# A helical minibinder against acylneuraminate cytidylyltransferase

A surface that mixes charged and nonpolar groups poses a problem for any partner: covering the nonpolar parts is favorable, but stripping water from the neighboring charges has a cost. The site studied here, on a bacterial acylneuraminate cytidylyltransferase, was such a surface, an acid-rich helix with exposed alanine, leucine and tryptophan, bordered by arginines.

Target sequence: MAIIGLVPARGGSKGIPGKNLVACGGQPLISHSIVAARDAARIDRVVVSTDDPGIADVARQWGAEVPFLRPERLSSDDAPMLGVVQHALEWLMSEGSNVDALVLLQPTSPLRRGCHIDAAVELFFRTKATSVVSVVEVPHRFHPISVLISDNGLLRPYLPHAPAVARRQDKPPVYARNGPAILVCAPATLISGSLYGDRCVAFPMSHRESVDVDDMEDLALADWLMQRQSS

Starting binder, 74 residues in three helices: MSSSDSSSDYAELFDDVYERLKEEFGIGDGNSDIDDEDEVYEVLEELAEEFAGDDEEERESLLRQFTNLYLILR

All structures and binding outcomes described here were computed, and none was measured. A script chose the swaps and made each variant from the template, meaning the best design up to that point.

## The target helix and its acidic end

The first variant combined p.Phe14Val and p.Tyr41Lys. Phe14, on the binder's first helix, had rested against target Ala220, Leu221 and Trp224, while Tyr41, on the second, lay against target Arg141. Predicted binding with the pair held about level, and the template was kept.

Val14 no longer reached target Ala220, and Lys41 found no lasting partner. The binder shifted, losing a salt bridge to target Arg141 but adding contacts from its third helix to target Val211 and Trp224, which may have offset the losses.

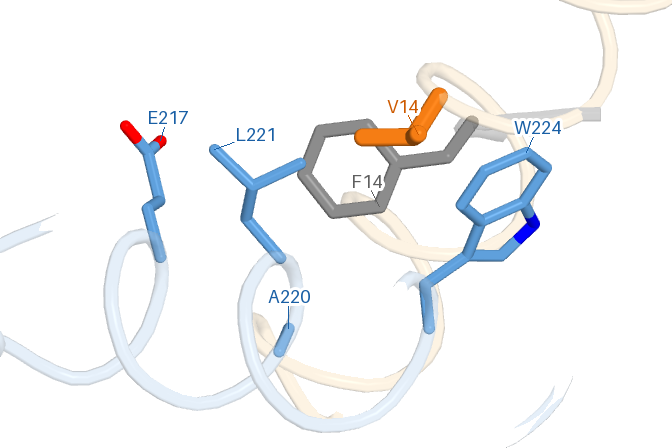
The p.Phe14Val swap, with the old side chain in gray, the new one in orange, and target Glu217, Ala220, Leu221 and Trp224 in blue. Dashes in these pictures mark polar contacts in a single prediction; only those that persist from model to model count as bonds in the text.

On the third helix, p.Gln65His replaced a glutamine that touched target Glu217, Asp218 and Leu221 and hydrogen-bonded to Asp218. Per the model, binding moved upward, and this variant became the template. His65 hydrogen-bonded to both Asp215 and Asp218 of the target, although binder Ser61 and Leu62 lost contacts. A ring with two nitrogens plausibly suited this cluster of carboxylates better than a flexible amide.

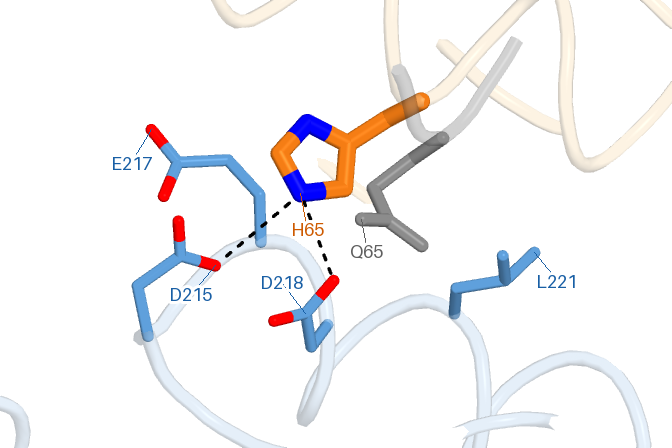
The p.Gln65His swap beside target Asp215, Glu217, Asp218 and Leu221.

The swap p.Ser7Met changed a first-helix serine that only grazed target Ala220. Following it, the complex showed improved binding in the prediction, and Met7 was carried forward. The methionine lay across target Met216, Leu219, Ala220 and Asp223, and binder Ser61 gained a hydrogen bond to target Glu217. The longer, nonpolar side chain probably covered surface that serine could not reach.

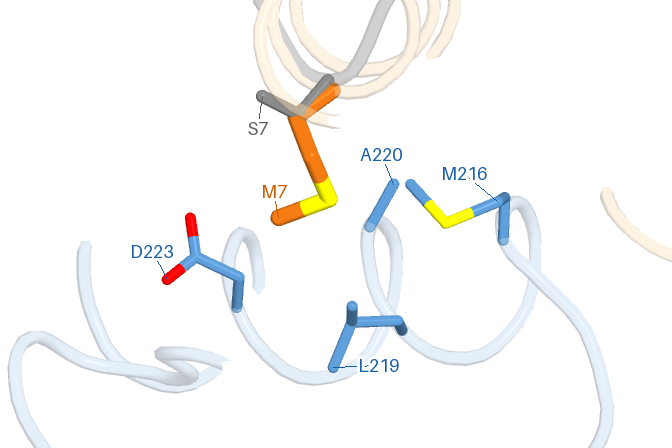
The p.Ser7Met swap with target Met216, Leu219, Ala220 and Asp223.

## The tryptophan's edge and a binder loop

Farther along the first helix, p.Tyr18Arg replaced a ring that leaned on target Trp224. The binder bearing it was predicted to perform like the template, and the swap was not kept. Arg18 still lay against the tryptophan but brought its positive charge near target Arg228. Retained packing, perhaps helped by a new salt bridge from binder Glu37 to target Arg168, may have balanced the repulsion.

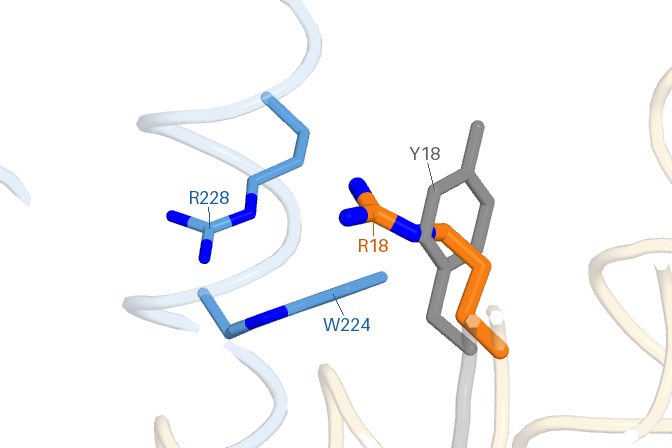
The p.Tyr18Arg swap near target Trp224 and Arg228.

The swap p.Asp35Glu lengthened a loop residue that had no persistent contact with the target. In this binder it did not appreciably alter computed binding, and the template stood. Glu35 also lacked a partner, so the same charge presumably remained in water.

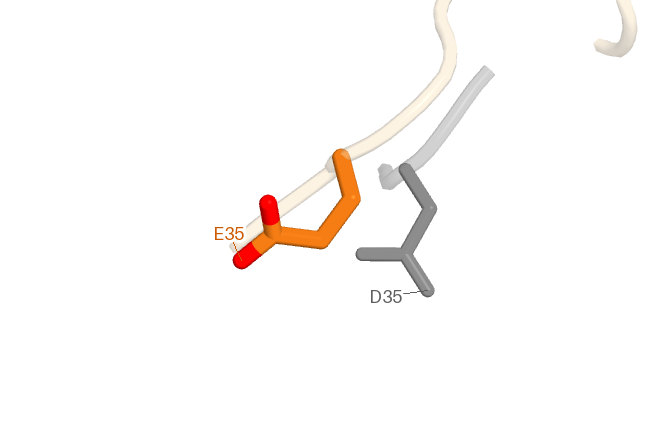
The p.Asp35Glu swap, with no target residue close enough to be drawn.

## The flanks of the target helix

Two third-helix swaps came together in p.Asn68Leu and p.Leu71Glu. Asn68 had touched target Leu221, and Leu71 had touched target Pro139 and His207. Modelled binding with the pair held steady, and the variant was set aside. Both new side chains kept their predecessors' partners. Elsewhere the bridge to target Arg168 appeared, while the hydrogen bond from binder His65 to target Asp215 and some packing were lost, changes that may have cancelled.

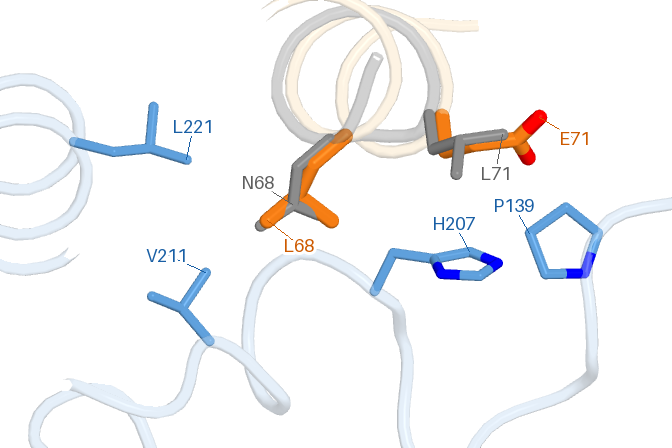
The p.Leu71Glu and p.Asn68Leu swaps with target Pro139, His207, Val211 and Leu221.

The swap p.Tyr10Phe removed the hydroxyl from a first-helix residue that lay on target Met216, Glu217 and Ala220 and hydrogen-bonded to Glu217. Per the model, binding moved neither up nor down, and Tyr10 stayed. Phe10 kept the packing, while target Glu217 lost its hydrogen bonds from this position and from binder Ser61. The ring therefore seemed to matter more than the hydroxyl.

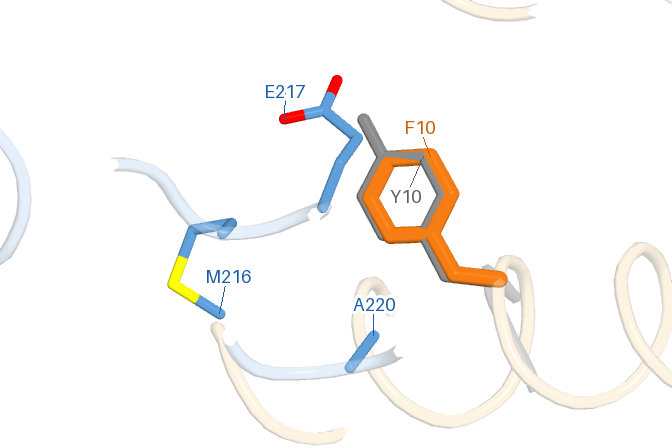
The p.Tyr10Phe swap against target Met216, Glu217 and Ala220.

The next variant joined p.Leu13Gln, at a first-helix position without a regular target partner, to p.Asn68Leu, at the contact with target Leu221. Following these swaps, the complex showed improved predicted binding, and both entered the template.

Gln13 made no lasting contact, and Leu68 remained on target Leu221. Binder His65 traded its hydrogen bond to target Asp215 for one to Glu217, and binder Glu45 lost a salt bridge to target Arg141. Leucine against leucine was a reasonable match, but the contacts did not clearly explain the gain, and neither swap was tested alone.

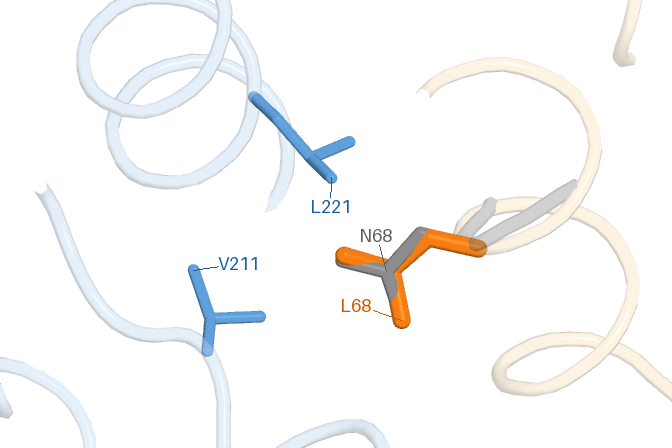
The p.Asn68Leu swap beside target Val211 and Leu221.

## The nonpolar face and its borders

The swap p.Tyr18Arg was repeated on the new template, where the tyrosine touched both Trp224 and Arg228 of the target. The binder bearing it performed like the template in the model and was not adopted. Arg18 again met the tryptophan and approached the like charge, suggesting that an arginine could stand in for the ring without adding anything.

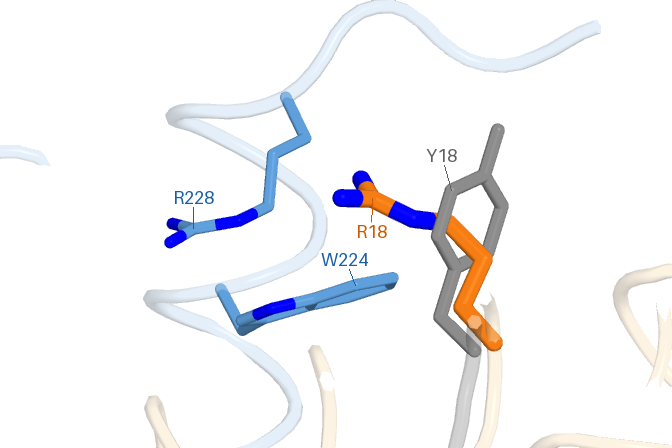
The p.Tyr18Arg swap alongside target Trp224 and Arg228.

Another variant carried p.Phe14Glu and p.Leu62Met. Phe14 had covered target Ala220, Leu221 and Trp224, whereas Leu62, on the third helix, only brushed target Glu217. In this binder the pair sharply reduced predicted binding and was discarded. No reliable bound arrangement emerged, so new contacts could not be assigned. Placing a carboxylate on a nonpolar patch of an acidic helix was the likelier cause, though a role for Met62 could not be excluded.

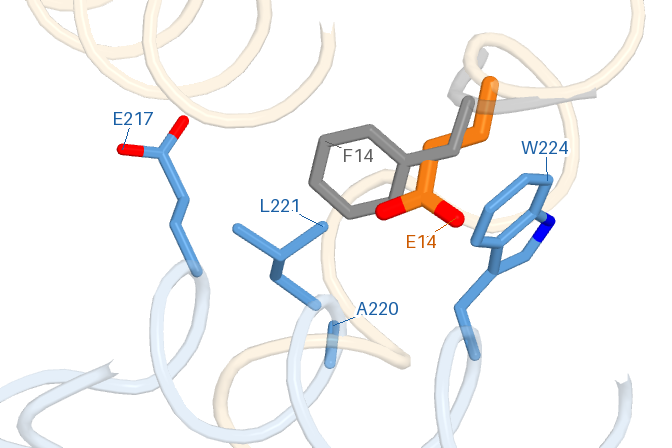
The p.Phe14Glu swap, with the variant laid onto the earlier design's pose, near target Glu217, Ala220, Leu221 and Trp224.

Near the binder's C terminus, p.Leu71Asp and p.Ile72Arg replaced a leucine on target Pro139 and His207 and an isoleucine on target His207, Arg208 and Leu225. Computed binding with them worsened greatly, and the template was retained.

Asp71 left the old partners for a salt bridge with target Arg141, which lost its bridge to binder Asp38. Arg72 kept the isoleucine's neighbors and added target Val211. Lost packing and a positive charge set among nonpolar groups beside target Arg208 could each have contributed.

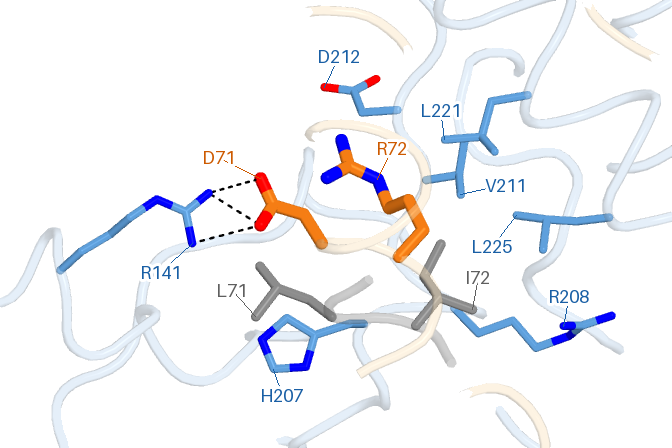
The p.Ile72Arg and p.Leu71Asp swaps among target residues including Arg141, His207, Arg208, Val211 and Leu225.

The swap p.Phe14Trp enlarged the ring that sat on target Ala220, Leu221 and Trp224. Per the model, binding moved downward, and Phe14 stayed. Trp14 kept those contacts and reached target Glu217, which gained a hydrogen bond from binder Gln13 but lost those from Ser61 and His65. The extra bulk may have disturbed the adjacent polar network.

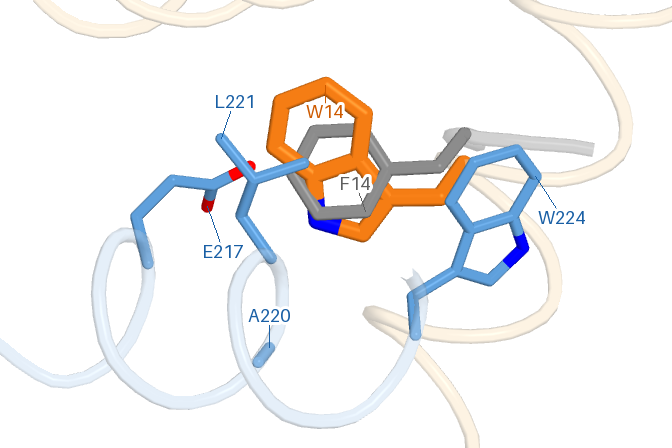
The p.Phe14Trp swap with target Glu217, Ala220, Leu221 and Trp224.

With p.Phe14His, a smaller and more polar ring replaced the phenyl group on that same patch. Following the swap, the modelled complex showed impaired binding, and the variant was dropped. His14 touched the same residues, and binder Glu45 even regained its bridge to target Arg141. Histidine probably paid more to shed water while offering less nonpolar surface.

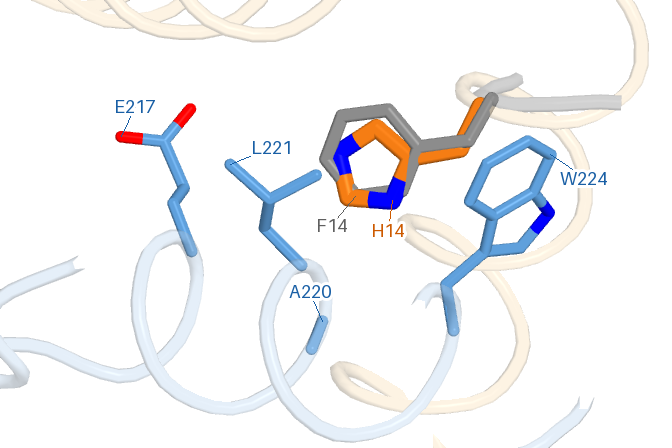
The p.Phe14His swap facing target Glu217, Ala220, Leu221 and Trp224.

The swap p.Leu71Glu was then made alone, at the contact with target Pro139 and His207. The binder bearing it was predicted to perform like the template, which was kept. Glu71 preserved both contacts, perhaps because its extra methylene, relative to aspartate, allowed packing with the charge left in water. Negative charge at this position thus seemed insufficient to explain the loss with Asp71 and Arg72.

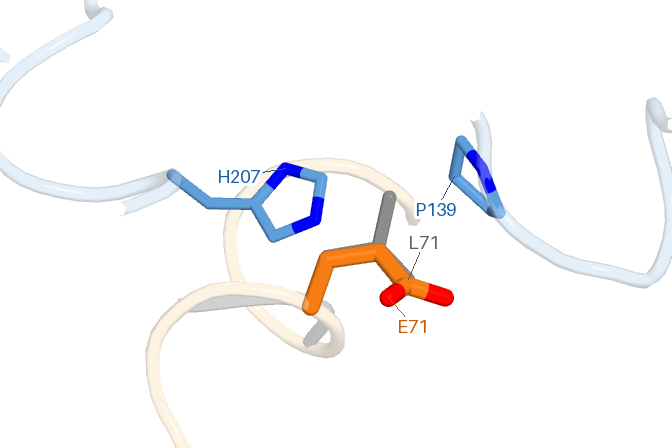
The p.Leu71Glu swap beside target Pro139 and His207.

A further variant paired p.Tyr18Arg, at the contact with target Trp224 and Arg228, with p.Glu58Met, at a third-helix position that had no stable partner. In this binder the pair left predicted binding about the same and was not carried forward. Arg18 lay on target Trp224 near Arg228, and Met58 did not engage the target. Binder His65 lost its hydrogen bond to target Glu217, apparently at little net cost.

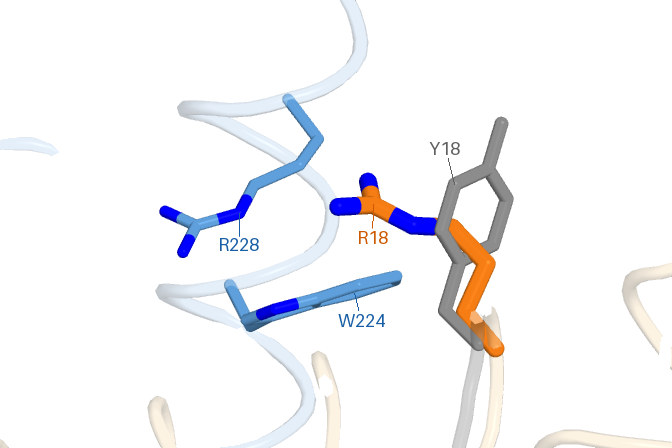
The p.Tyr18Arg swap with target Trp224 and Arg228.

The swap p.Phe14Ser put a small hydroxyl-bearing residue in place of the ring on target Ala220, Leu221 and Trp224. Predicted binding with it worsened greatly, and the template stood. Ser14 reached only the tryptophan. Binder Tyr10 and Ile72 picked up contact with target Leu221, but a salt bridge to target Arg141 and a hydrogen bond to target Asp218 disappeared. The neighbors seemingly could not make up for the missing ring.

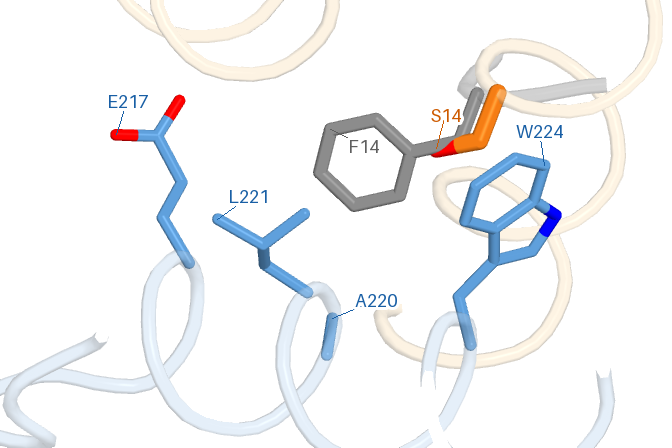
The p.Phe14Ser swap opposite target Glu217, Ala220, Leu221 and Trp224.

## The interface as a whole

The best design carried p.Ser7Met, p.Leu13Gln, p.Gln65His and p.Asn68Leu. It was predicted to bind far better than the starting binder, with a confidently modelled interface.

Final sequence: MSSSDSMSDYAEQFDDVYERLKEEFGIGDGNSDIDDEDEVYEVLEELAEEFAGDDEEERESLLRHFTLLYLILR

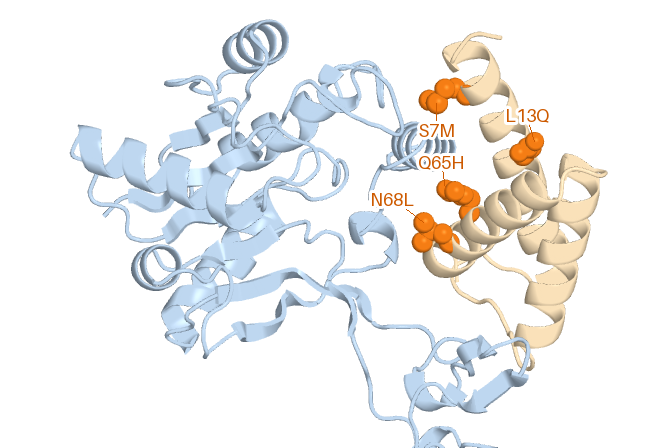
The final complex, with the target in pale blue, the binder in pale orange, and the side chains that differ from the start as orange spheres.

The predictions favored nonpolar coverage along the target helix and hydrogen bonding at its acidic end. That meant binder Phe14 on target Ala220, Leu221 and Trp224, a long nonpolar Met7 over target Met216 and Leu219, and His65 among the carboxylates around target Asp218. Gln13 and Leu68 were favored as a pair. Binder Leu69 and Ile72 extended the packing, and binder Asp15 and Asp38 paired with target Arg228 and Arg141, respectively, although none of these four was varied alone.

The model tolerated swaps that preserved the main packing, namely Phe10, Arg18 and Glu71 in the binder. It disfavored a polar or oversized side chain at position 14, where valine was tolerated in a double swap with a shifted pose. It also strongly disfavored charging positions 71 and 72 together with aspartate and arginine.